Student: What part of the target does this binder cover?

Tutor: A mostly helical surface of a CheY-like chemotaxis protein from Alphaproteobacteria, where methionines and an isoleucine lie among acidic side chains. The binder is a 65-residue minibinder that lays two helices across it. Every structure and outcome here is computed, so each verdict reflects a prediction and no laboratory measurement.

Student: Here is the target: MIVEDQAILAMELEMVLGDAGYRVVGCAMDQASAFAIAEREAPELALVDVNLLDGLTGPDLAARLVQDSGIAVIFLTANPEQIPDGYAGALGAVSKPFDEQTIQDAVAFAARFRSTGRVGEVPRRLRPAPWLATLGRADI

And here is the starting binder: SLSKKEIREYIKRDKAYLKILAKDLKFYGRQVRELGSKEAAKMYKRVFKLKKRFQKSLKRLQRML

Predicted structure:
């Protein structure tokens, strides 16, 4: 699932993910649409913009997607200081502007974590959530 | 693997996106010609590249039916 209110960027993300072999089950521009897609399609992953049409609502949305649905979340942001310290339970963040490889690497990281429960190698351009460092230290 | 229903949904999406991208190319192309906007020239190239990728996607999906 993609949660992004800039239409050209959302279309670019759909194309990048499709080329990498991922199925995009939906795109949402706001919280209500994101929750509807989450309920209907049960996505495994979401790319969530920190800033949406209704302001800085991406972190609250991510927290609910993680808590209520167990969806793995990666943030998209022009300014990582806007992300809460706990990343709202998200796995990490990618800075805007980004290239296609950065998005593919971030999604592959999230898919690998979701399937194995292990942090593994963190992509160079992915800001990992601080709680992953704690999990990796405790994961004997 | 995609079901035929899913393929038809992606075809519908790609056709809708191609209509939007065609309008955007006309808009940015006008801004380049009339205003000389460097920002519009960058957006024109970005949208043109994206339109080409969706055209290729649409052709591939239609062959899968």
């Amino acid at each position: 699932m993609i949660v992004e209110d800039q239409a050209i960027l959302a279309m670019e993300l759909e194309m990048v993910l499709g080329d990498a072999g991922y199925r995009v089950v939906g795109c949402a521009m706001d919280q209500a649409s994101a929750f509807a897609i989450a309920e209907r399609e049960a996505p495994e992953l979401a790319l969530v913009d920190v800033n949406l049409l209704d302001g800085l609502t991406g972190p609250d949305l991510a927290a609910r997607l993680v808590q209520d649905s167990g969806i793995a979340v990666i943030f998209l942001t022009a300014n990582p200081e806007q992300i809460p310290d706990g990343y709202a339970g998200a796995l990490g963040a990618v800075s805007k502007p980004f290239d296609e490889q950065t998005i593919q690497d971030a999604v592959a990281f999230a898919a690998r974590f979701r399937s194995t429960g292990r942090v593994g190698e963190v992509p160079r351009r992915l800001r990992p959530a601080p709680w992953l460092a704690t999990l990796g230290r405790a994961d004997i | 693997s995609l079901s035929k229903k899913e393929i038809r949904e992606y075809i519908k999406r790609d056709k809708a996106y191609l209509k939007i991208l065609a309008k955007d190319l006309k808009f940015y192309g006008r801004q380049v010609r009339e205003l000389g906007s460097k920002e519009a020239a960058k957006m024109y190239k970005r949208v043109f590249k994206l339109k080409k990728r969706f055209q290729k996607s649409l052709k591939r999906l239609q062959r899968m039916l």

How do they meet?

Tutor: The binder's Tyr17, Ile20 and Leu21 on the first helix, and Leu50 and Phe54 on the second, gather around the target's Met11. Phe54 also touches the target's Met15. Salt bridges run from the binder's Glu6 to Arg23, Arg13 to Glu14, Arg46 to Glu12, and Arg53 to Asp19 and Glu100.

Student: What happens with Tyr17Phe/Arg46Glu in the binder?

Tutor: That design is predicted to bind much more weakly, with no reliable placement on the target. Tyr17 lies against the target's Met11 and Glu14 and hydrogen-bonds to Glu14, which phenylalanine's side chain cannot do. Arg46 pairs with the target's Glu12, so glutamate there would put like charges together. Either loss could matter, and this design cannot separate them.

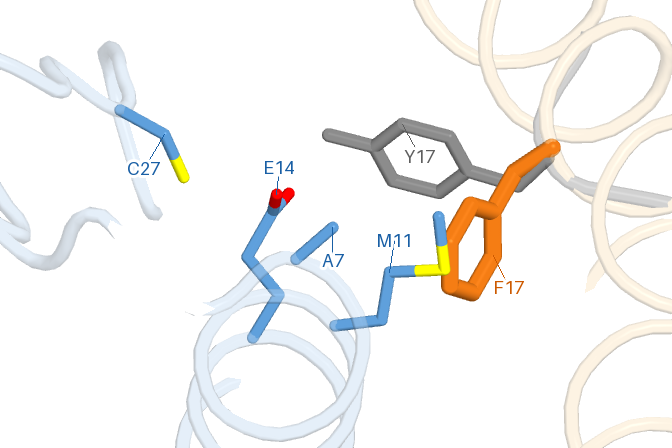
Tyr17Phe is overlaid on the earlier pose, with the old side chain gray, the new one orange, and the target's Ala7, Met11, Glu14 and Cys27 blue. Each close-up shows one of several predicted models, with close polar atoms joined by dashes; the text goes by what most predictions agree on, which may be fewer bonds.

Student: And Glu9Arg/Ala16Glu, both on the first helix?

Tutor: The pair comes out ahead in the prediction and becomes the best design so far. Glu9 has no lasting contact with the target, whereas Arg9 forms a salt bridge with its Glu41. Position 16 stays out of the interface with either residue, and the binder's Val47 now meets the target's Ile8. The new charge pair is a plausible cause, though neither mutation is tested alone.

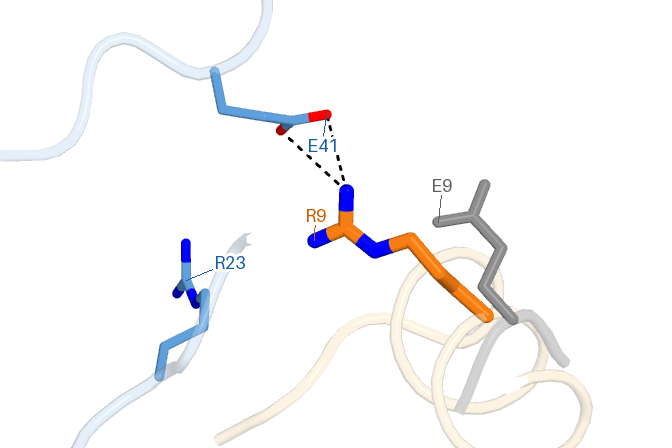
Glu9Arg is shown with the target's Arg23 and Glu41.

Student: What does Ile20Glu/Leu50Phe/Phe54Tyr do to that design?

Tutor: It underperforms badly in silico, and no dependable complex emerges. All three original side chains touch the target's Met11, with Leu50 also reaching Glu12 and Phe54 reaching Met15. Glutamate would bring a charge against an oily methionine, phenylalanine adds bulk, and tyrosine adds a hydroxyl. The hydrophobic center may be disrupted, but the blame cannot be divided.

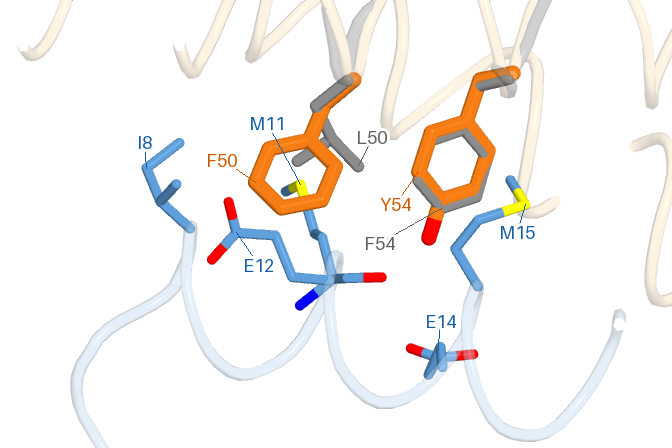
Leu50Phe and Phe54Tyr are overlaid on the earlier pose beside the target's Ile8, Met11, Glu12, Glu14 and Met15.

Student: How about Asp24Tyr alone?

Tutor: Predicted binding is about the same, so it is not kept. Asp24, on the first helix, only grazes the target's Ile8, while the tyrosine ring rests against it. The binder's Ser1 also gains a backbone hydrogen bond with the target's Arg23. A ring seems a natural partner for isoleucine, yet the added contact brings no clear benefit here.

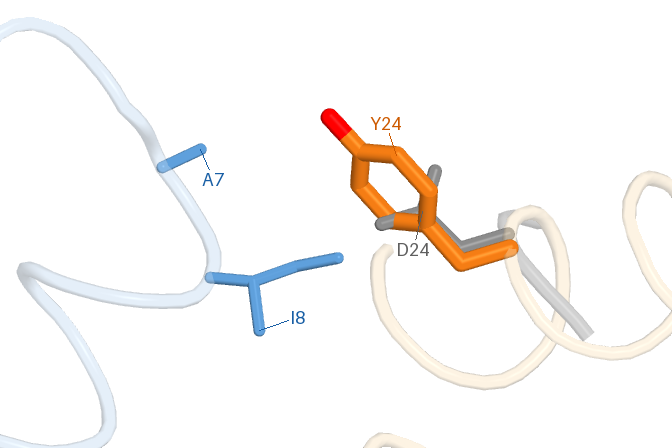
Asp24Tyr is shown with the target's Ala7 and Ile8.

Student: What is the result of Tyr10Glu/Arg13Ala?

Tutor: These mutations are predicted to weaken binding greatly, leaving the binder's position uncertain. Tyr10 only brushes the target's loop residues Arg23 and Val24, but Arg13 makes a salt bridge with Glu14 that alanine cannot supply. Together the changes also make the first helix more negative against an acidic surface. That may explain the loss, without singling out either one.

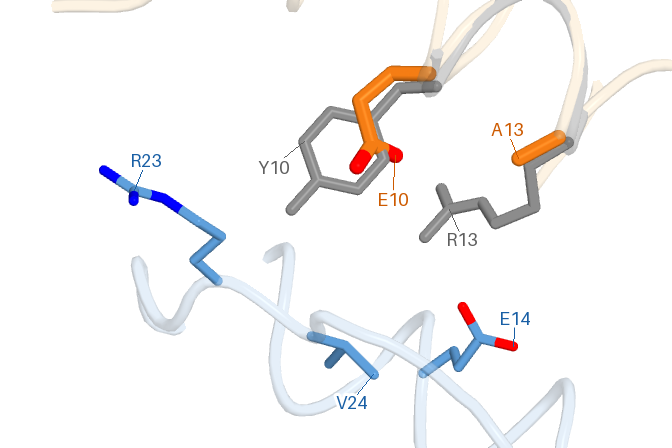
Tyr10Glu and Arg13Ala are overlaid on the earlier pose near the target's Glu14, Arg23 and Val24.

Student: And Phe54Trp, on the second helix?

Tutor: With this mutation the binder is predicted to bind more tightly, making it the best design so far. Tryptophan keeps phenylalanine's contacts with the target's Met11 and Met15, extends to Glu14, and hydrogen-bonds to the Met11 backbone. The binder's Arg13 also settles against Glu14. The gain belongs to this one mutation, probably because the indole offers both a broader face and an NH donor.

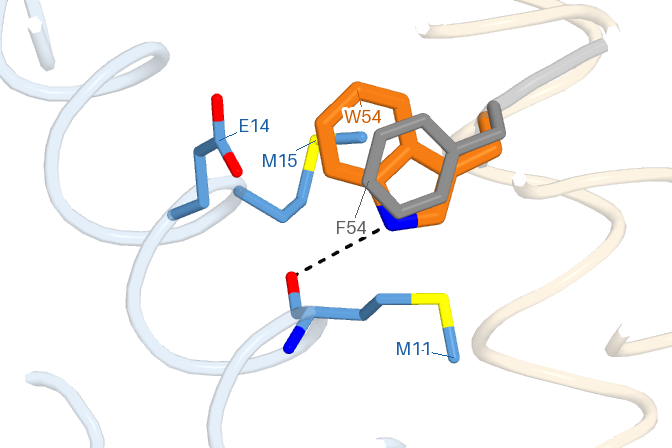
Phe54Trp is shown with the target's Met11, Glu14 and Met15.

Student: With Trp54 in place, what about Lys23Asp/Asp24Tyr/Lys42Ala?

Tutor: The combination outperforms the best design so far in silico and replaces it. Where Asp24 hardly reaches the target's Ile8, Tyr24 now lies against both Ala7 and Ile8. Binder positions 23 and 42 make no persistent target contact before or after. Tyrosine provides the visible change, but it was neutral alone in the earlier background, so the gain may depend on its companions or on Trp54.

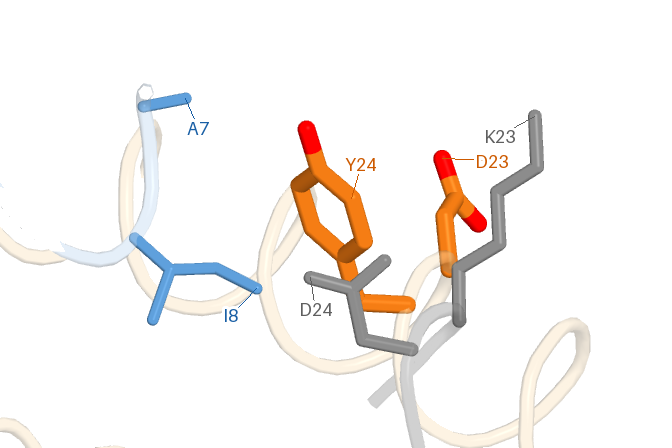
Asp24Tyr and Lys23Asp are shown with the target's Ala7 and Ile8.

Student: How does Tyr24Phe/Trp54Tyr/Lys56Ala compare?

Tutor: It comes out behind in the prediction. Phe24 keeps the contacts with the target's Ala7 and Ile8, and position 56 is clear of the target either way. Tyr54 still touches Met11 and Met15 and hydrogen-bonds to the Met11 backbone, but no longer reaches Glu14. The binder's Tyr10 gains a hydrogen bond to the target's Val24 backbone. The smaller ring at 54 is a reasonable suspect, although the other mutations may contribute.

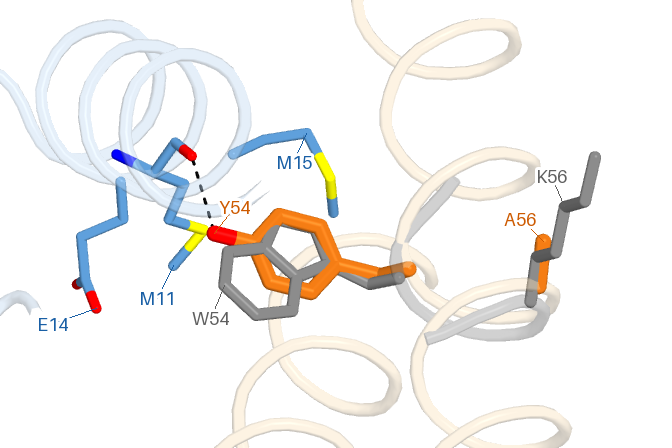
Trp54Tyr and Lys56Ala are shown with the target's Met11, Glu14 and Met15.

Student: What about Ile20Trp/Leu50Phe/Arg53Ser?

Tutor: Predicted binding is far weaker, and the binder finds no convincing position. Ile20 and Leu50 both touch the target's Met11, and larger rings could crowd it. Serine is also too short to replace Arg53 against the target's Met15, and has no charge to pair with Asp19 and Glu100. Leu50Phe appears in both this design and an earlier one that fell far behind, but always with other mutations, so its own effect is unknown.

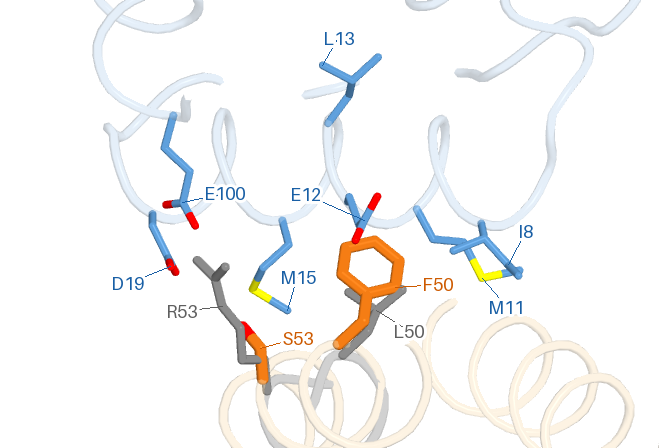
Leu50Phe and Arg53Ser are overlaid on the earlier pose near target residues including Met11, Glu12, Met15, Asp19 and Glu100.

Student: What does Tyr24Gln do?

Tutor: It is predicted to weaken binding sharply. Glutamine still touches the target's Ile8 but loses Ala7, which suggests that a ring covers this nonpolar patch better. Still, earlier designs manage with aspartate here, so the contacts do not fully explain the size of the drop. The position's importance may depend on the surrounding sequence.

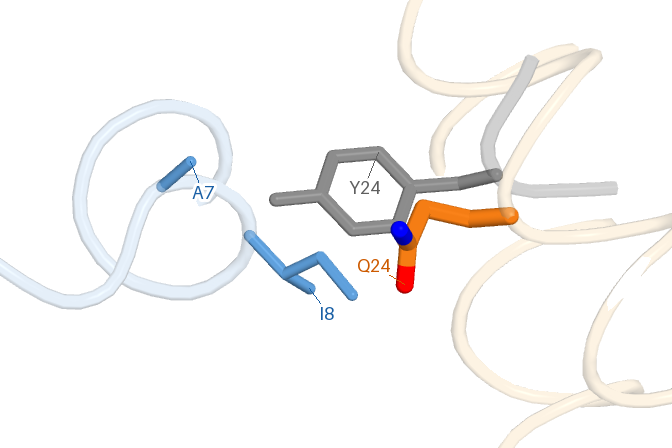
Tyr24Gln is shown with the target's Ala7 and Ile8.

Student: And Arg53Glu?

Tutor: That design falls far behind in the prediction, with no trustworthy bound arrangement. Arg53 lays its long side chain against the target's Met15 and forms salt bridges with Asp19 and Glu100. Glutamate would face those acids with a negative charge of its own. This mutation stands alone, so the position clearly matters in the prediction, most likely through charge complementarity.

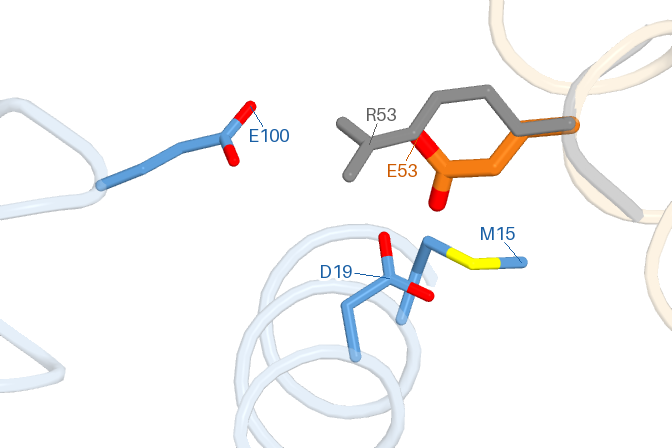
Arg53Glu is overlaid on the earlier pose beside the target's Met15, Asp19 and Glu100.

Student: How does Lys19Arg/Lys56Ala fare?

Tutor: It comes out level in the prediction and is not carried forward. Neither binder position engages the target, before or after. Elsewhere the binder's Arg60 picks up a salt bridge with the target's Asp19, so an extra charge pair in a model need not mean an improvement.

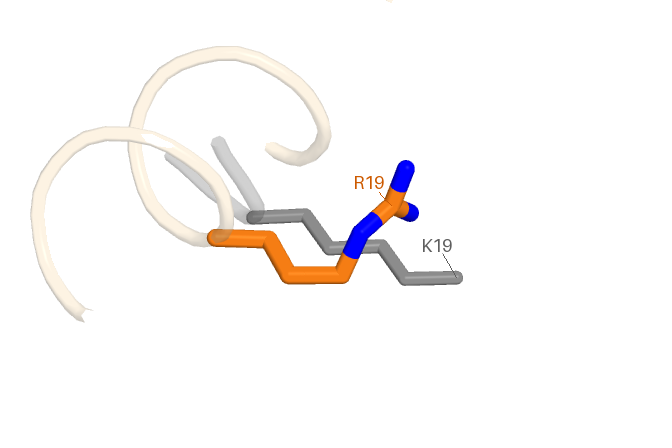
Lys19Arg is shown, with no target residue close enough to draw.

Student: What about Ala22Gly in the first helix?

Tutor: Predicted binding is essentially unchanged, and the binder keeps Ala22. Neither residue holds a contact with the target. Glycine generally makes a helix less stable, but any such cost does not show in this comparison.

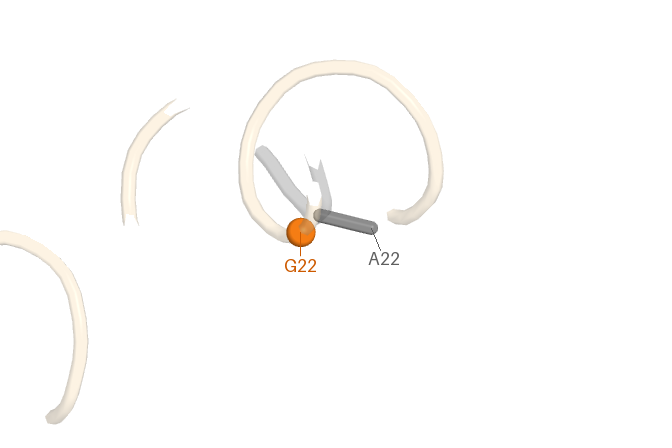
Ala22Gly is shown, with no target residue near enough to include.

Student: And Val47Phe in the second?

Tutor: The binder is predicted to bind much more weakly. Phenylalanine touches the target's Ile8 just as valine does, but other contacts suffer. The binder's Arg46 no longer lies against Glu12, and Trp54 loses its hydrogen bond to the Met11 backbone. The ring is probably too bulky for this spot and shifts how the second helix sits.

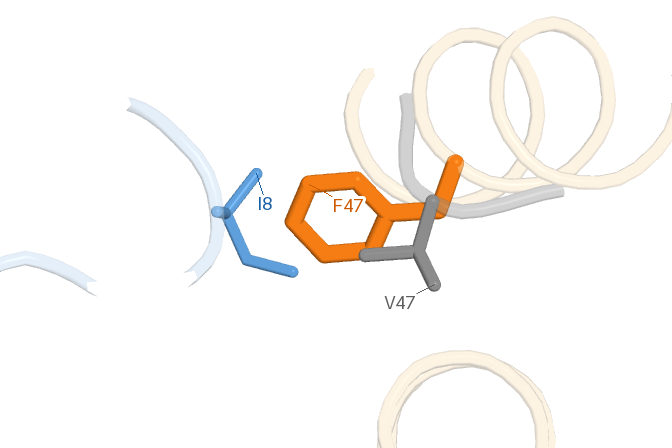
Val47Phe is shown with the target's Ile8.

Student: What comes of Lys12Arg/Lys56Ala?

Tutor: The design performs about equally in silico, so neither mutation is kept. Binder positions 12 and 56 stay off the target with the old and new residues alike. The first change preserves a positive charge, and the second removes one that has no target partner.

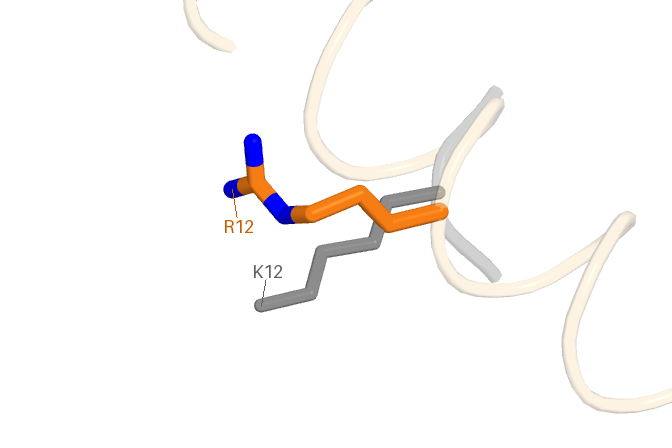
Lys12Arg is shown without target residues, as none lies close enough.

Student: And Lys12Arg by itself?

Tutor: Again the prediction shows no real change, and Lys12 stays. Arginine finds no target partner, just as lysine finds none. Since the result is similar with or without Lys56Ala, that mutation seems to matter little, which points to positions 24 and 54 in the earlier design that changed all three.

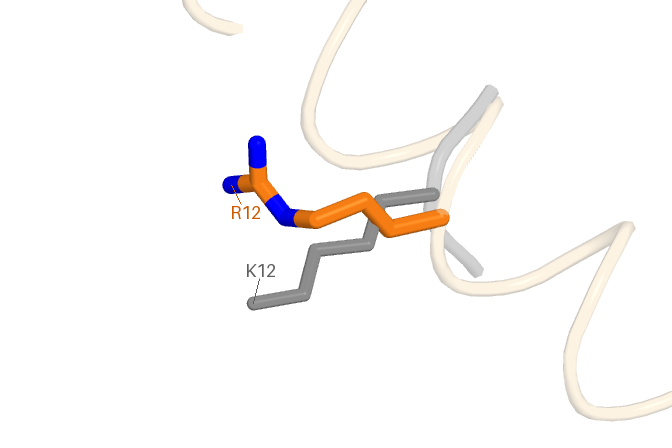
The single mutation Lys12Arg is shown, with no target residue in drawing range.

Student: What about Leu18Ile/Lys45Ala?

Tutor: It roughly ties with the best design so far in the prediction and is set aside. Position 18 on the first helix and 45 on the second form no regular target contacts in either version. Their neighbors Tyr17 and Arg46 do, but adjacent residues in a helix point in different directions.

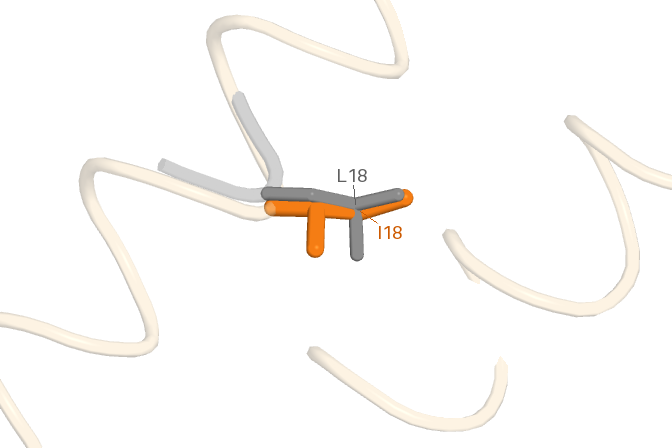
Leu18Ile is shown, with no target residue close enough to appear.

Student: Which design is best overall?

Tutor: The one carrying Glu9Arg/Ala16Glu/Lys23Asp/Asp24Tyr/Lys42Ala/Phe54Trp. It is predicted to bind far more tightly than the start, with a confidently modelled interface in which Arg9 also hydrogen-bonds to the target's Val25 backbone.

Its sequence is: SLSKKEIRRYIKRDKEYLKILADYLKFYGRQVRELGSKEAAAMYKRVFKLKKRWQKSLKRLQRML

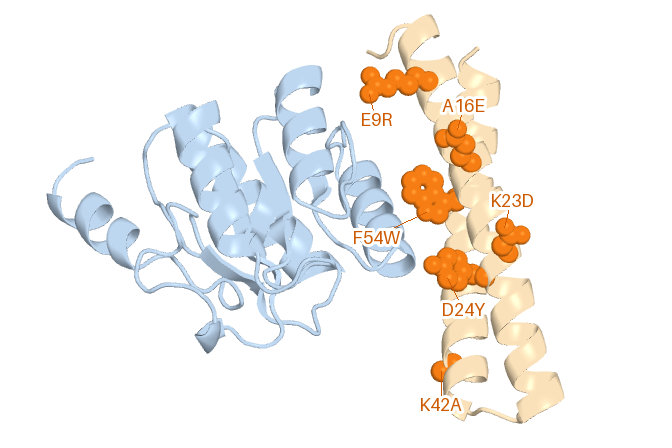
The whole final complex is shown with the target pale blue, the binder pale orange, and side chains that differ from the start as orange spheres.

Student: So what does this target want from a binder?

Tutor: The predictions favor a fitted hydrophobic center around the target's Met11 and Met15, built from the binder's Tyr17, Ile20, Leu21, Leu50 and Trp54. Tryptophan at 54 has the most direct support, combining a broad ring with a hydrogen bond donor. By the target's Ala7 and Ile8, they favor a ring such as tyrosine at binder position 24, with a small side chain such as valine at 47.

Around that center they favor arginines facing the target's acids: Arg53 toward Asp19 and Glu100 above all, and, on evidence from combined mutations, Arg46 toward Glu12, Arg13 toward Glu14 and Arg9 toward Glu41. They argue against glutamate at 53, phenylalanine at 47 and glutamine at 24, and less directly against stripping the other arginines or adding bulk or charge at 20 and 50. Changes confined to positions away from the target make little predicted difference.